Student: Which surface of the target, a DUF3846 domain-containing protein, does this minibinder cover?

Target: MTKSNMVTMVTVKASGEIVEAEVAINNLRAFQTAVGGDIQVIPYCELFEHKDIIRKCIALCDEEGKLKGKPVNRTATAMWHRGLAERLGAFRMDVLVGDIAFVFGDPEIMAQF

Starting binder: NKEKLSRESRREMLEALLEFLEWAYETGVISDEELKKYIEKFREQYGAENSDLIEEFIKKVIQ

In silico complex, binder last:
Amino acid sequence: MTKSNMVTMVTVKASGEIVEAEVAINNLRAFQTAVGGDIQVIPYCELFEHKDIIRKCIALCDEEGKLKGKPVNRTATAMWHRGLAERLGAFRMDVLVGDIAFVFGDPEIMAQF
Amino acid sequence: NKEKLSRESRREMLEALLEFLEWAYETGVISDEELKKYIEKFREQYGAENSDLIEEFIKKVIQ
């Protein structure tokens, strides 16, 4: 028996570049490096389309991204606002800045998050 | 707080927010009354230096 602790991390950079990596679920440094700071979970941003399949995900941002003056991530912000509208019928006067990491994988492994 | 944001960063945030507000209004997520309420909040928060963007948005979306 081999127990995997690997998940997929797709980073949508503020530049528009998309970077995919396999990371260990317990590798905090990898998530911090991807967002460029201490991580914060983005509420109501729980679906990510990957290779034409909608995945349940956890979305991460830099906790201090706005204080650091990071640029607006228009791609990730659009995804977040669409989710807010579809799930809550709501608009929020808020944006995502910096690089945004979407993390998904085996539900049993993701539950450790 | 907003006072720590650079002028350019605040303007970029407003541009993005107005784009998403327009989308929300056009798709029916928010009502006419809610749109007017959000515009008032944008004027309060951003209007000191970015009223040009807000007024352009009003002309484009409202009438």
């Amino acid at each position: 028996m081999t127990k995997s602790n690997m998940v997929t991390m797709v980073t949508v950079k503020a530049s528009g570049e998309i970077v995919e990596a396999e990371v260990a679920i317990n590798n905090l440094r990898a998530f911090q490096t991807a967002v460029g700071g201490d991580i914060q979970v983005i509420p109501y941003c729980e679906l990510f389309e990957h290779k034409d399949i909608i995945r349940k995900c956890i979305a991460l941002c830099d906790e201090e991204g706005k204080l650091k003056g990071k640029p607006v991530n228009r791609t990730a912000t659009a995804m977040w606002h669409r989710g807010l509208a579809e799930r809550l019928g709501a608009f929020r006067m808020d944006v995502l800045v910096g690089d945004i990491a979407f993390v998904f994988g085996d539900p049993e492994i993701m539950a450790q998050f | 707080n907003k006072e720590k944001l650079s002028r350019e960063s605040r303007r970029e945030m407003l541009e993005a927010l107005l784009e998403f507000l327009e989308w929300a209004y056009e798709t029916g997520v928010i009502s006419d009354e809610e749109l007017k309420k959000y515009i008032e909040k944008f004027r309060e928060q951003y209007g000191a230096e970015n009223s040009d963007l807000i007024e352009e948005f009003i002309k484009k979306v409202i009438q």

Tutor: A helical stretch from Arg74 to Glu86 and the loops on either side, which include Val72, Phe91 and Met93. The binder ends at position 63; in this discussion, higher numbers belong to the target and the rest to the binder. Every structure and outcome here is computed, not measured.

Student: Ala16 grazes Val72, Arg74 and Val95, Ile30 grazes Phe91, and Gln45 grazes Met93. Are A16L, I30W and Q45E predicted to make the binder stick better?

Tutor: No, predicted binding worsens, and no reliable pose emerges. The larger side chains may crowd the interface, but no single mutation can be blamed.

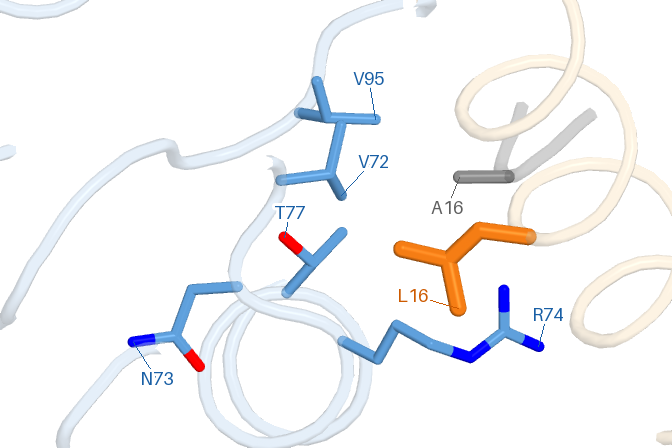
A16L near the target's Val72, Arg74 and Val95, with the old side chain gray, the new one orange and target residues blue. The close-ups each come from a single predicted structure, whose polar contacts are dashed; the text follows the consensus of the predictions, so the two can differ.

Student: Leu17 rests on Met93, Asp94 and Val95, while Glu19 forms a salt bridge with Arg74. Any predicted penalty from L17M with E19F?

Tutor: None; it's a large bonus, and this variant becomes the current lead. Met17 lies against Met93 and Asp94, and Phe19 finds no lasting partner. Flexible methionine may fit the loop better, though the contacts don't explain so large a gain.

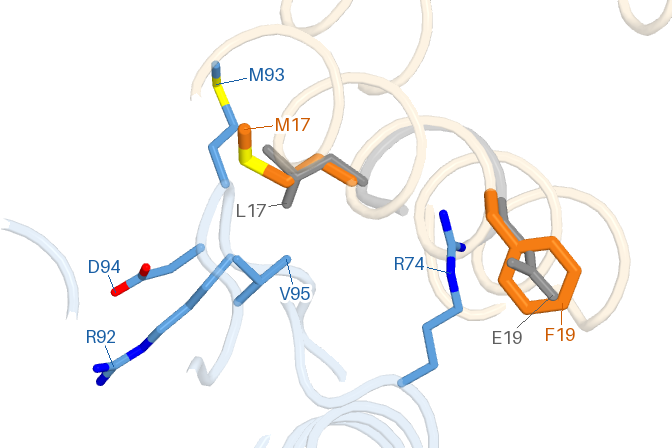
L17M and E19F with the target's Arg74, Met93, Asp94 and Val95.

Student: Phe42 sits against Met93, which Gln45 only brushes. Is the F42Y, Q45H variant a stronger predicted binder than the current lead?

Tutor: No, weaker. Tyr42 still meets Met93, but His45 makes no stable contact. Met17 moves from Met93 to Val95, and Tyr38 loses its hydrogen bond to the Phe91 backbone. The added hydroxyl may suit this greasy spot poorly.

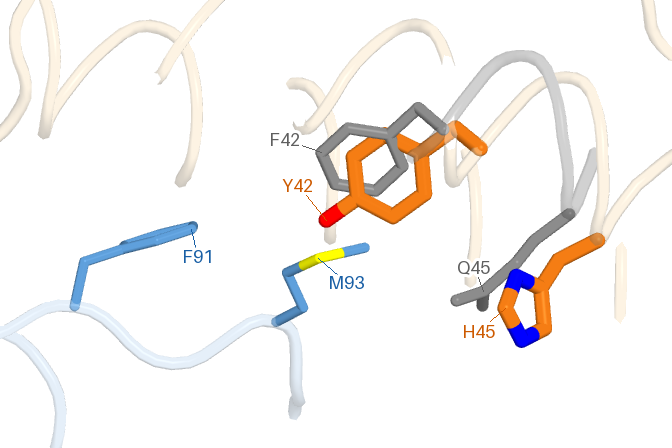
F42Y and Q45H beside the target's Phe91 and Met93.

Student: Ser9 skims Gly69, Phe20 covers Thr77, Ala78 and His81, and Val29 touches Ala85, Gly89 and Ala90. Do S9N, F20I and V29I improve modelled binding?

Tutor: No, they worsen it. Asn9 hydrogen-bonds to the Gly69 backbone, Ile20 trades Ala78 for Phe91 and Met93, and Ile29 shifts onto Phe91. Leu21 loses Phe91 and Tyr38 its hydrogen bond, so the isoleucines may be displacing useful neighbours.

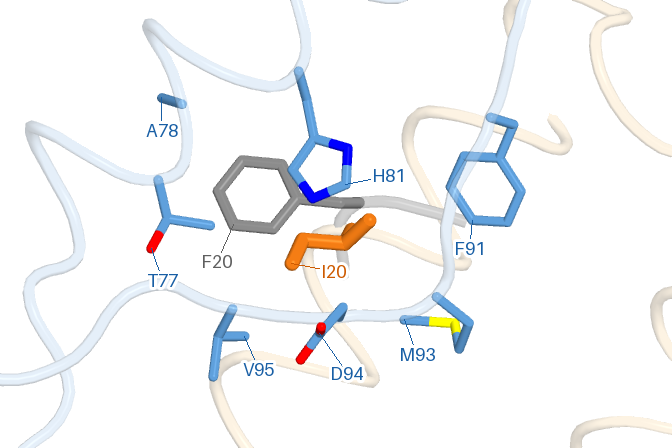
F20I among the target's Thr77, Ala78, His81, Phe91 and Met93.

Student: Tyr38 leans on Phe91 and Met93 besides making that bond, and Lys41 touches Met93. Is a penalty expected from Y38G with K41R?

Tutor: Yes, a large one, with no dependable pose. Glycine removes the whole ring and can loosen the second helix, making it the likelier cause, though the two mutations aren't separated.

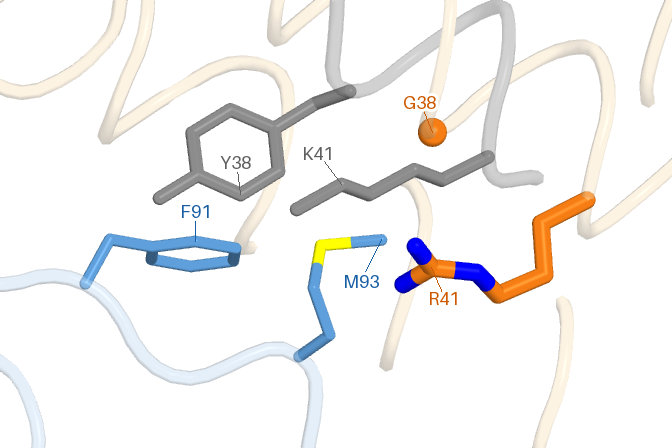
Y38G and K41R near the target's Phe91 and Met93.

Student: Ala16 now contacts Val72, and Phe20 still covers Thr77, Ala78 and His81. Should the A16V, F20A variant bind more strongly?

Tutor: No, it is predicted to be about equivalent, so the current lead stays. Val16 reaches Arg74 and Thr77, Ala20 touches His81 and Phe91, and Glu12 and Glu15 gain salt bridges to Arg74. The ring at position 20 seems dispensable, at least with these new contacts.

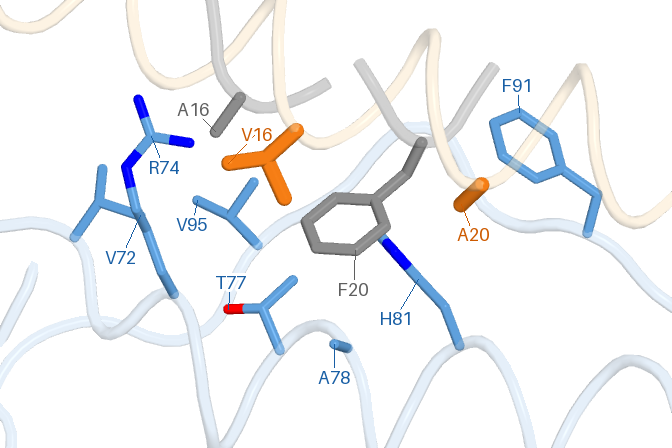
A16V and F20A with the target's Val72, Arg74, Thr77, His81 and Phe91.

Student: Leu21 nestles against Phe91, and Phe42 against Met93. Do L21E and F42Y help predicted binding?

Tutor: No, it gets much worse, and the binder has no convincing placement. F42Y kept a pose in the earlier variant, so I suspect the charge introduced beside nonpolar Phe91.

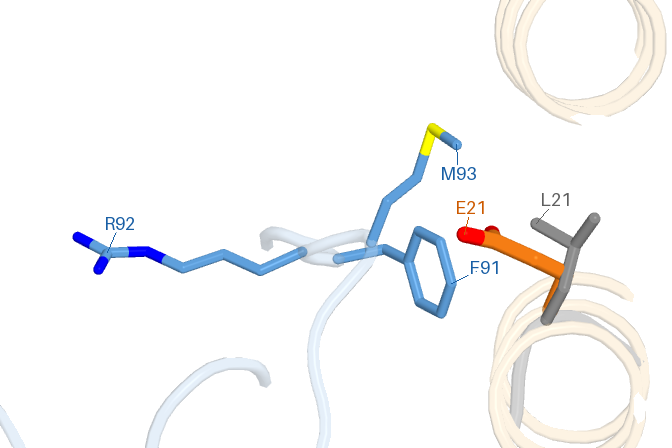
L21E, laid onto the earlier design's pose, near the target's Phe91 and Met93.

Student: Ser9 skims Gly69, Glu12 touches Val72 and hydrogen-bonds to its backbone, and Met13 meets Val95. Any modelled penalty from S9L, E12H and M13V?

Tutor: Yes, a heavy one, and the pose becomes uncertain. Histidine may not replace glutamate's interactions, and valine may fall short of Val95, but their effects can't be told apart.

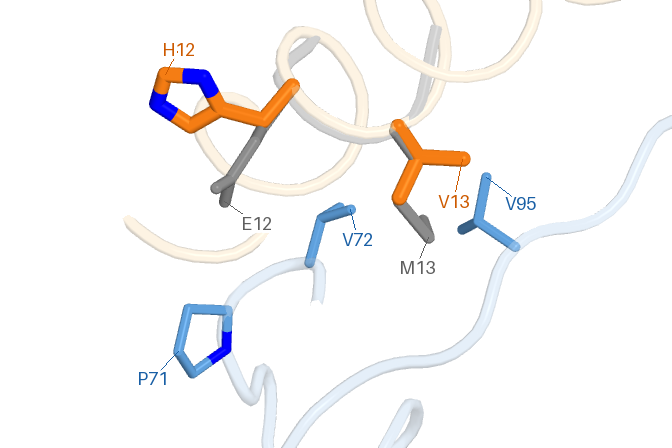
E12H and M13V, laid onto the earlier design's pose, near the target's Val72 and Val95.

Student: Val29 lies on Ala85, Gly89 and Ala90, and Tyr38 on Phe91 and Met93. Is the V29T, Y38L variant predicted to be stronger?

Tutor: No, far weaker, without a trustworthy pose. Threonine brings a hydroxyl to a largely nonpolar patch, and leucine lacks tyrosine's broad ring; either could matter.

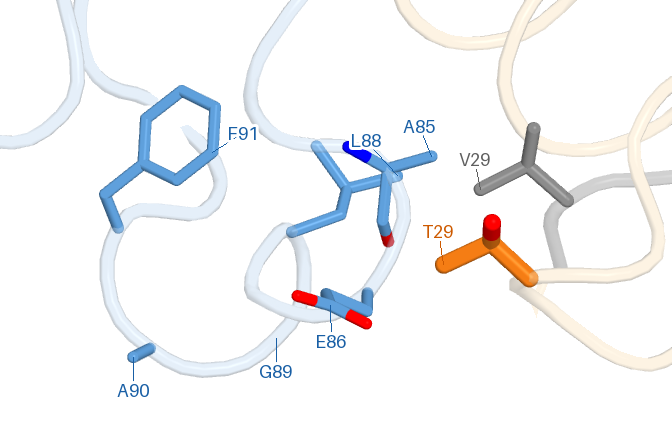
V29T beside the target's Ala85, Gly89, Ala90 and Phe91.

Student: Ala16 touches Val72, and Ala24 touches Phe91. Are A16E and A24I expected to tighten binding?

Tutor: No, predicted binding falls sharply, and no clear pose remains. Both sites may be short of room, although valine was tolerated at 16 when Phe20 also shrank.

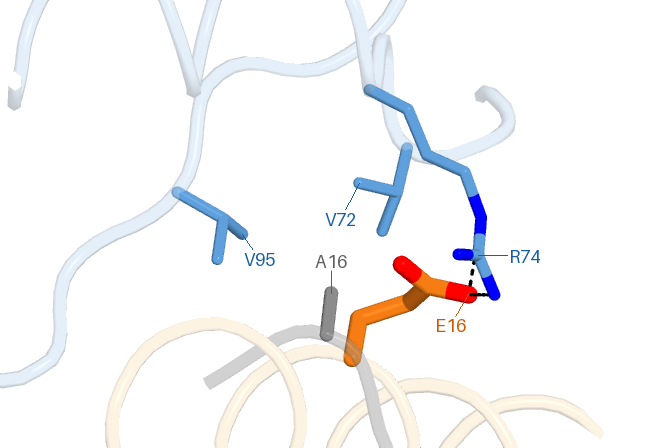
A16E near the target's Val72, Arg74 and Val95.

Student: Phe42 rests on Met93. Any predicted penalty from F42L alone?

Tutor: None; it's a bonus, and the mutation joins the current lead. Leu42 keeps Met93, Trp23 gains His81, and Ile30 gains Phe91. A smaller hydrophobic side chain probably lets the surfaces settle together. Val29 loses Gly89 and Tyr38 its hydrogen bond, so that bond appears nonessential.

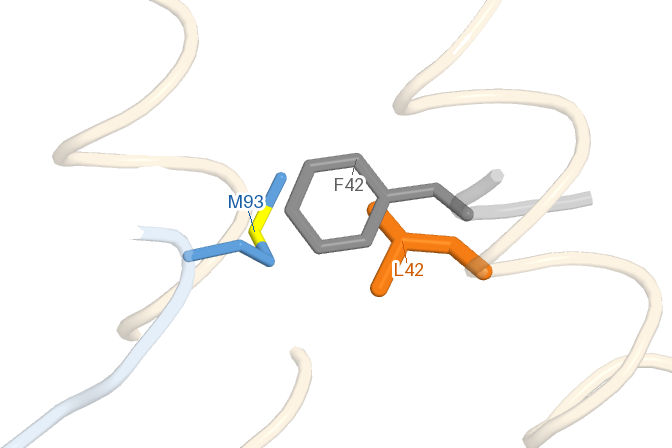
F42L against the target's Met93.

Student: Glu15 grazes Arg74, Ile30 contacts Phe91, and Tyr38 spans Phe91 and Met93. Is the E15K, I30V, Y38D variant a stronger predicted binder?

Tutor: No, much weaker. Val30 keeps Phe91, but Asp38 retains only Met93, Lys15 has no settled partner, and Glu12 leaves Val72. Plausibly aspartate suits the hydrophobic loop badly, while Arg74 repels the lysine.

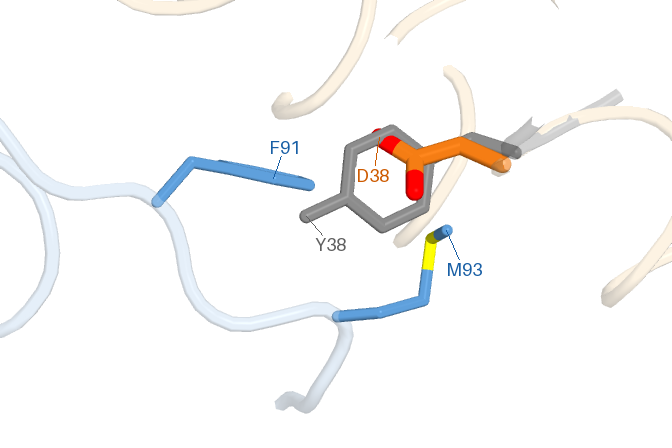
Y38D beside the target's Phe91 and Met93.

Student: In the current lead, neither Asn1 nor Lys41 holds a contact with the target. Do N1S and K41M improve computed binding?

Tutor: Yes, they do, and both are carried forward. Neither new residue touches the target consistently, so the contacts leave this gain unexplained.

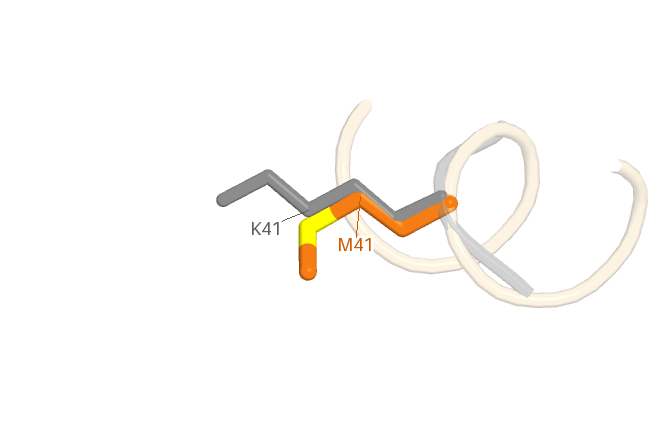
K41M, with no target residue close enough to be drawn.

Student: Trp23 lies against His81 and Ala85. Any penalty expected from W23Y?

Tutor: Yes, a large one. Tyr23 makes no lasting contact. With its neighbours unchanged, the smaller ring apparently cannot settle onto the target's helix.

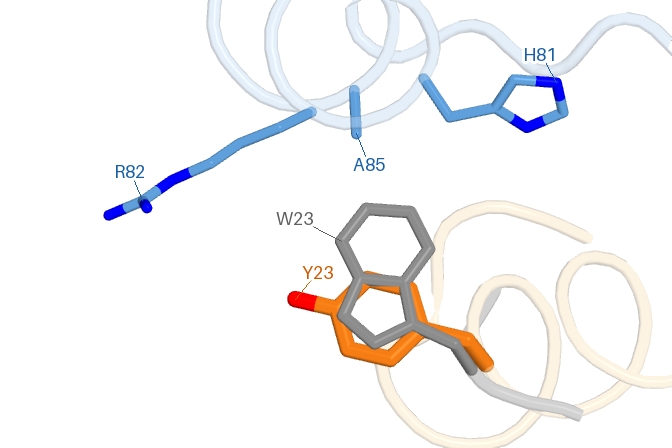
W23Y near the target's His81, Arg82 and Ala85.

Student: Phe20 covers Thr77, Ala78 and His81, Trp23 meets His81 and Ala85, and Val29 now touches Ala85, Ala90 and Phe91. Is the F20G, W23Y, V29A variant modelled as stronger than the current lead?

Tutor: Yes, stronger, and it takes over. Gly20 only brushes His81 and Phe91, while Ala29 sits on Ala85 and Gly89. Tyr23 now lies against Arg82 and Ala85 and hydrogen-bonds to Glu86. Phe19 reaches Ala78, Glu15 pairs with Arg74, and Tyr38 regains its hydrogen bond, though some contacts with Lys66 and Val72 go. Since W23Y alone hurt, the smaller neighbours probably let the binder shift enough for tyrosine to engage.

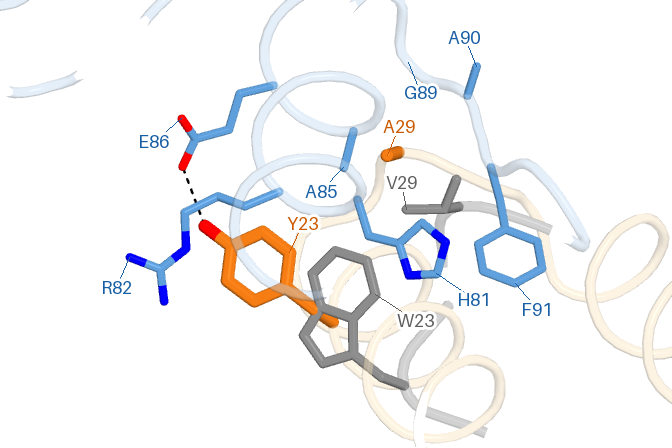
W23Y and V29A with the target's Arg82, Ala85, Glu86 and Gly89.

Student: Ser9 grazes Val72, and Glu12 rests on it. Do S9Q and E12D improve predicted binding?

Tutor: No, it stays roughly where it was, so neither is kept. Gln9 touches Gly69 and hydrogen-bonds to the Lys70 backbone; Asp12 keeps Val72 and forms a salt bridge with Arg74. Such polar contacts at the edge may only replace interactions with water.

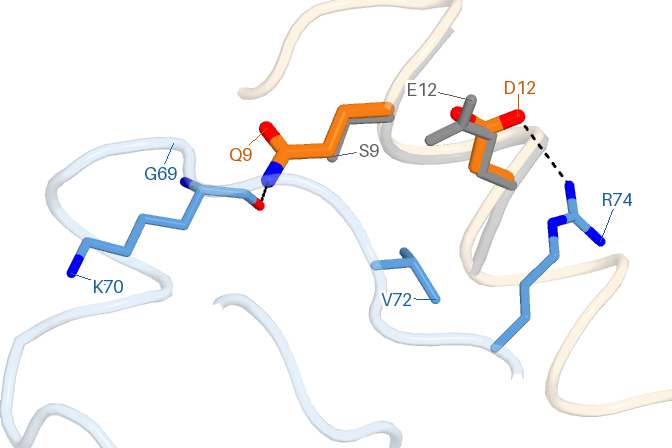
S9Q and E12D with the target's Gly69, Lys70, Val72 and Arg74.

Student: Which design comes out best overall?

Tutor: The one carrying N1S, L17M, E19F, F20G, W23Y, V29A, K41M and F42L. It is predicted to bind far better than the start, with a confidently modelled interface.

Final binder: SKEKLSRESRREMLEAMLFGLEYAYETGAISDEELKKYIEMLREQYGAENSDLIEEFIKKVIQ

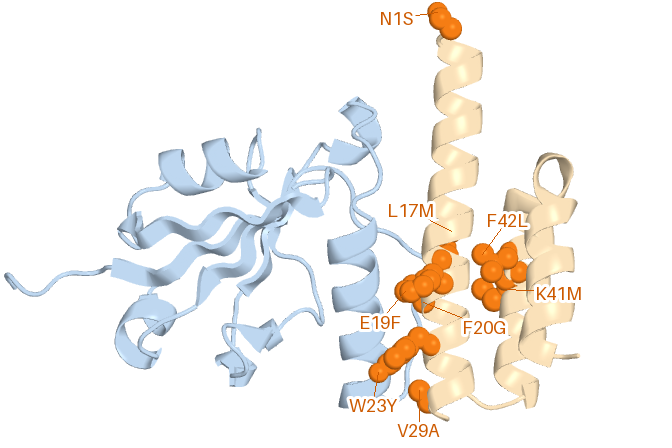
The final complex, with the target pale blue, the binder pale orange and side chains that differ from the start as orange spheres.

Student: So what does this target want from a binder?

Tutor: The predictions favor hydrophobic cover for its Phe91 and Met93, supplied by the binder's Met17, Leu21, Tyr38, Leu42 and, in the final model, Met41. Every variant replacing Tyr38 fares far worse, though each carries other mutations. Along the target's helix, they favor an aromatic residue at 23: tryptophan, or tyrosine when 20 and 29 are small. At the other end, Phe19 meets Ala78, Met13 covers Val95, and acidic side chains at 12 and 15 suit the area around Arg74, although extra polar contacts bring no clear gain.

With less certainty, since these mutations came in groups, they argue against charge at 21 or 38, tyrosine at 42, and bulk at 16 or 24. Above all, they favor judging neighbours together, because the same tyrosine at 23 is costly alone yet part of the best combination.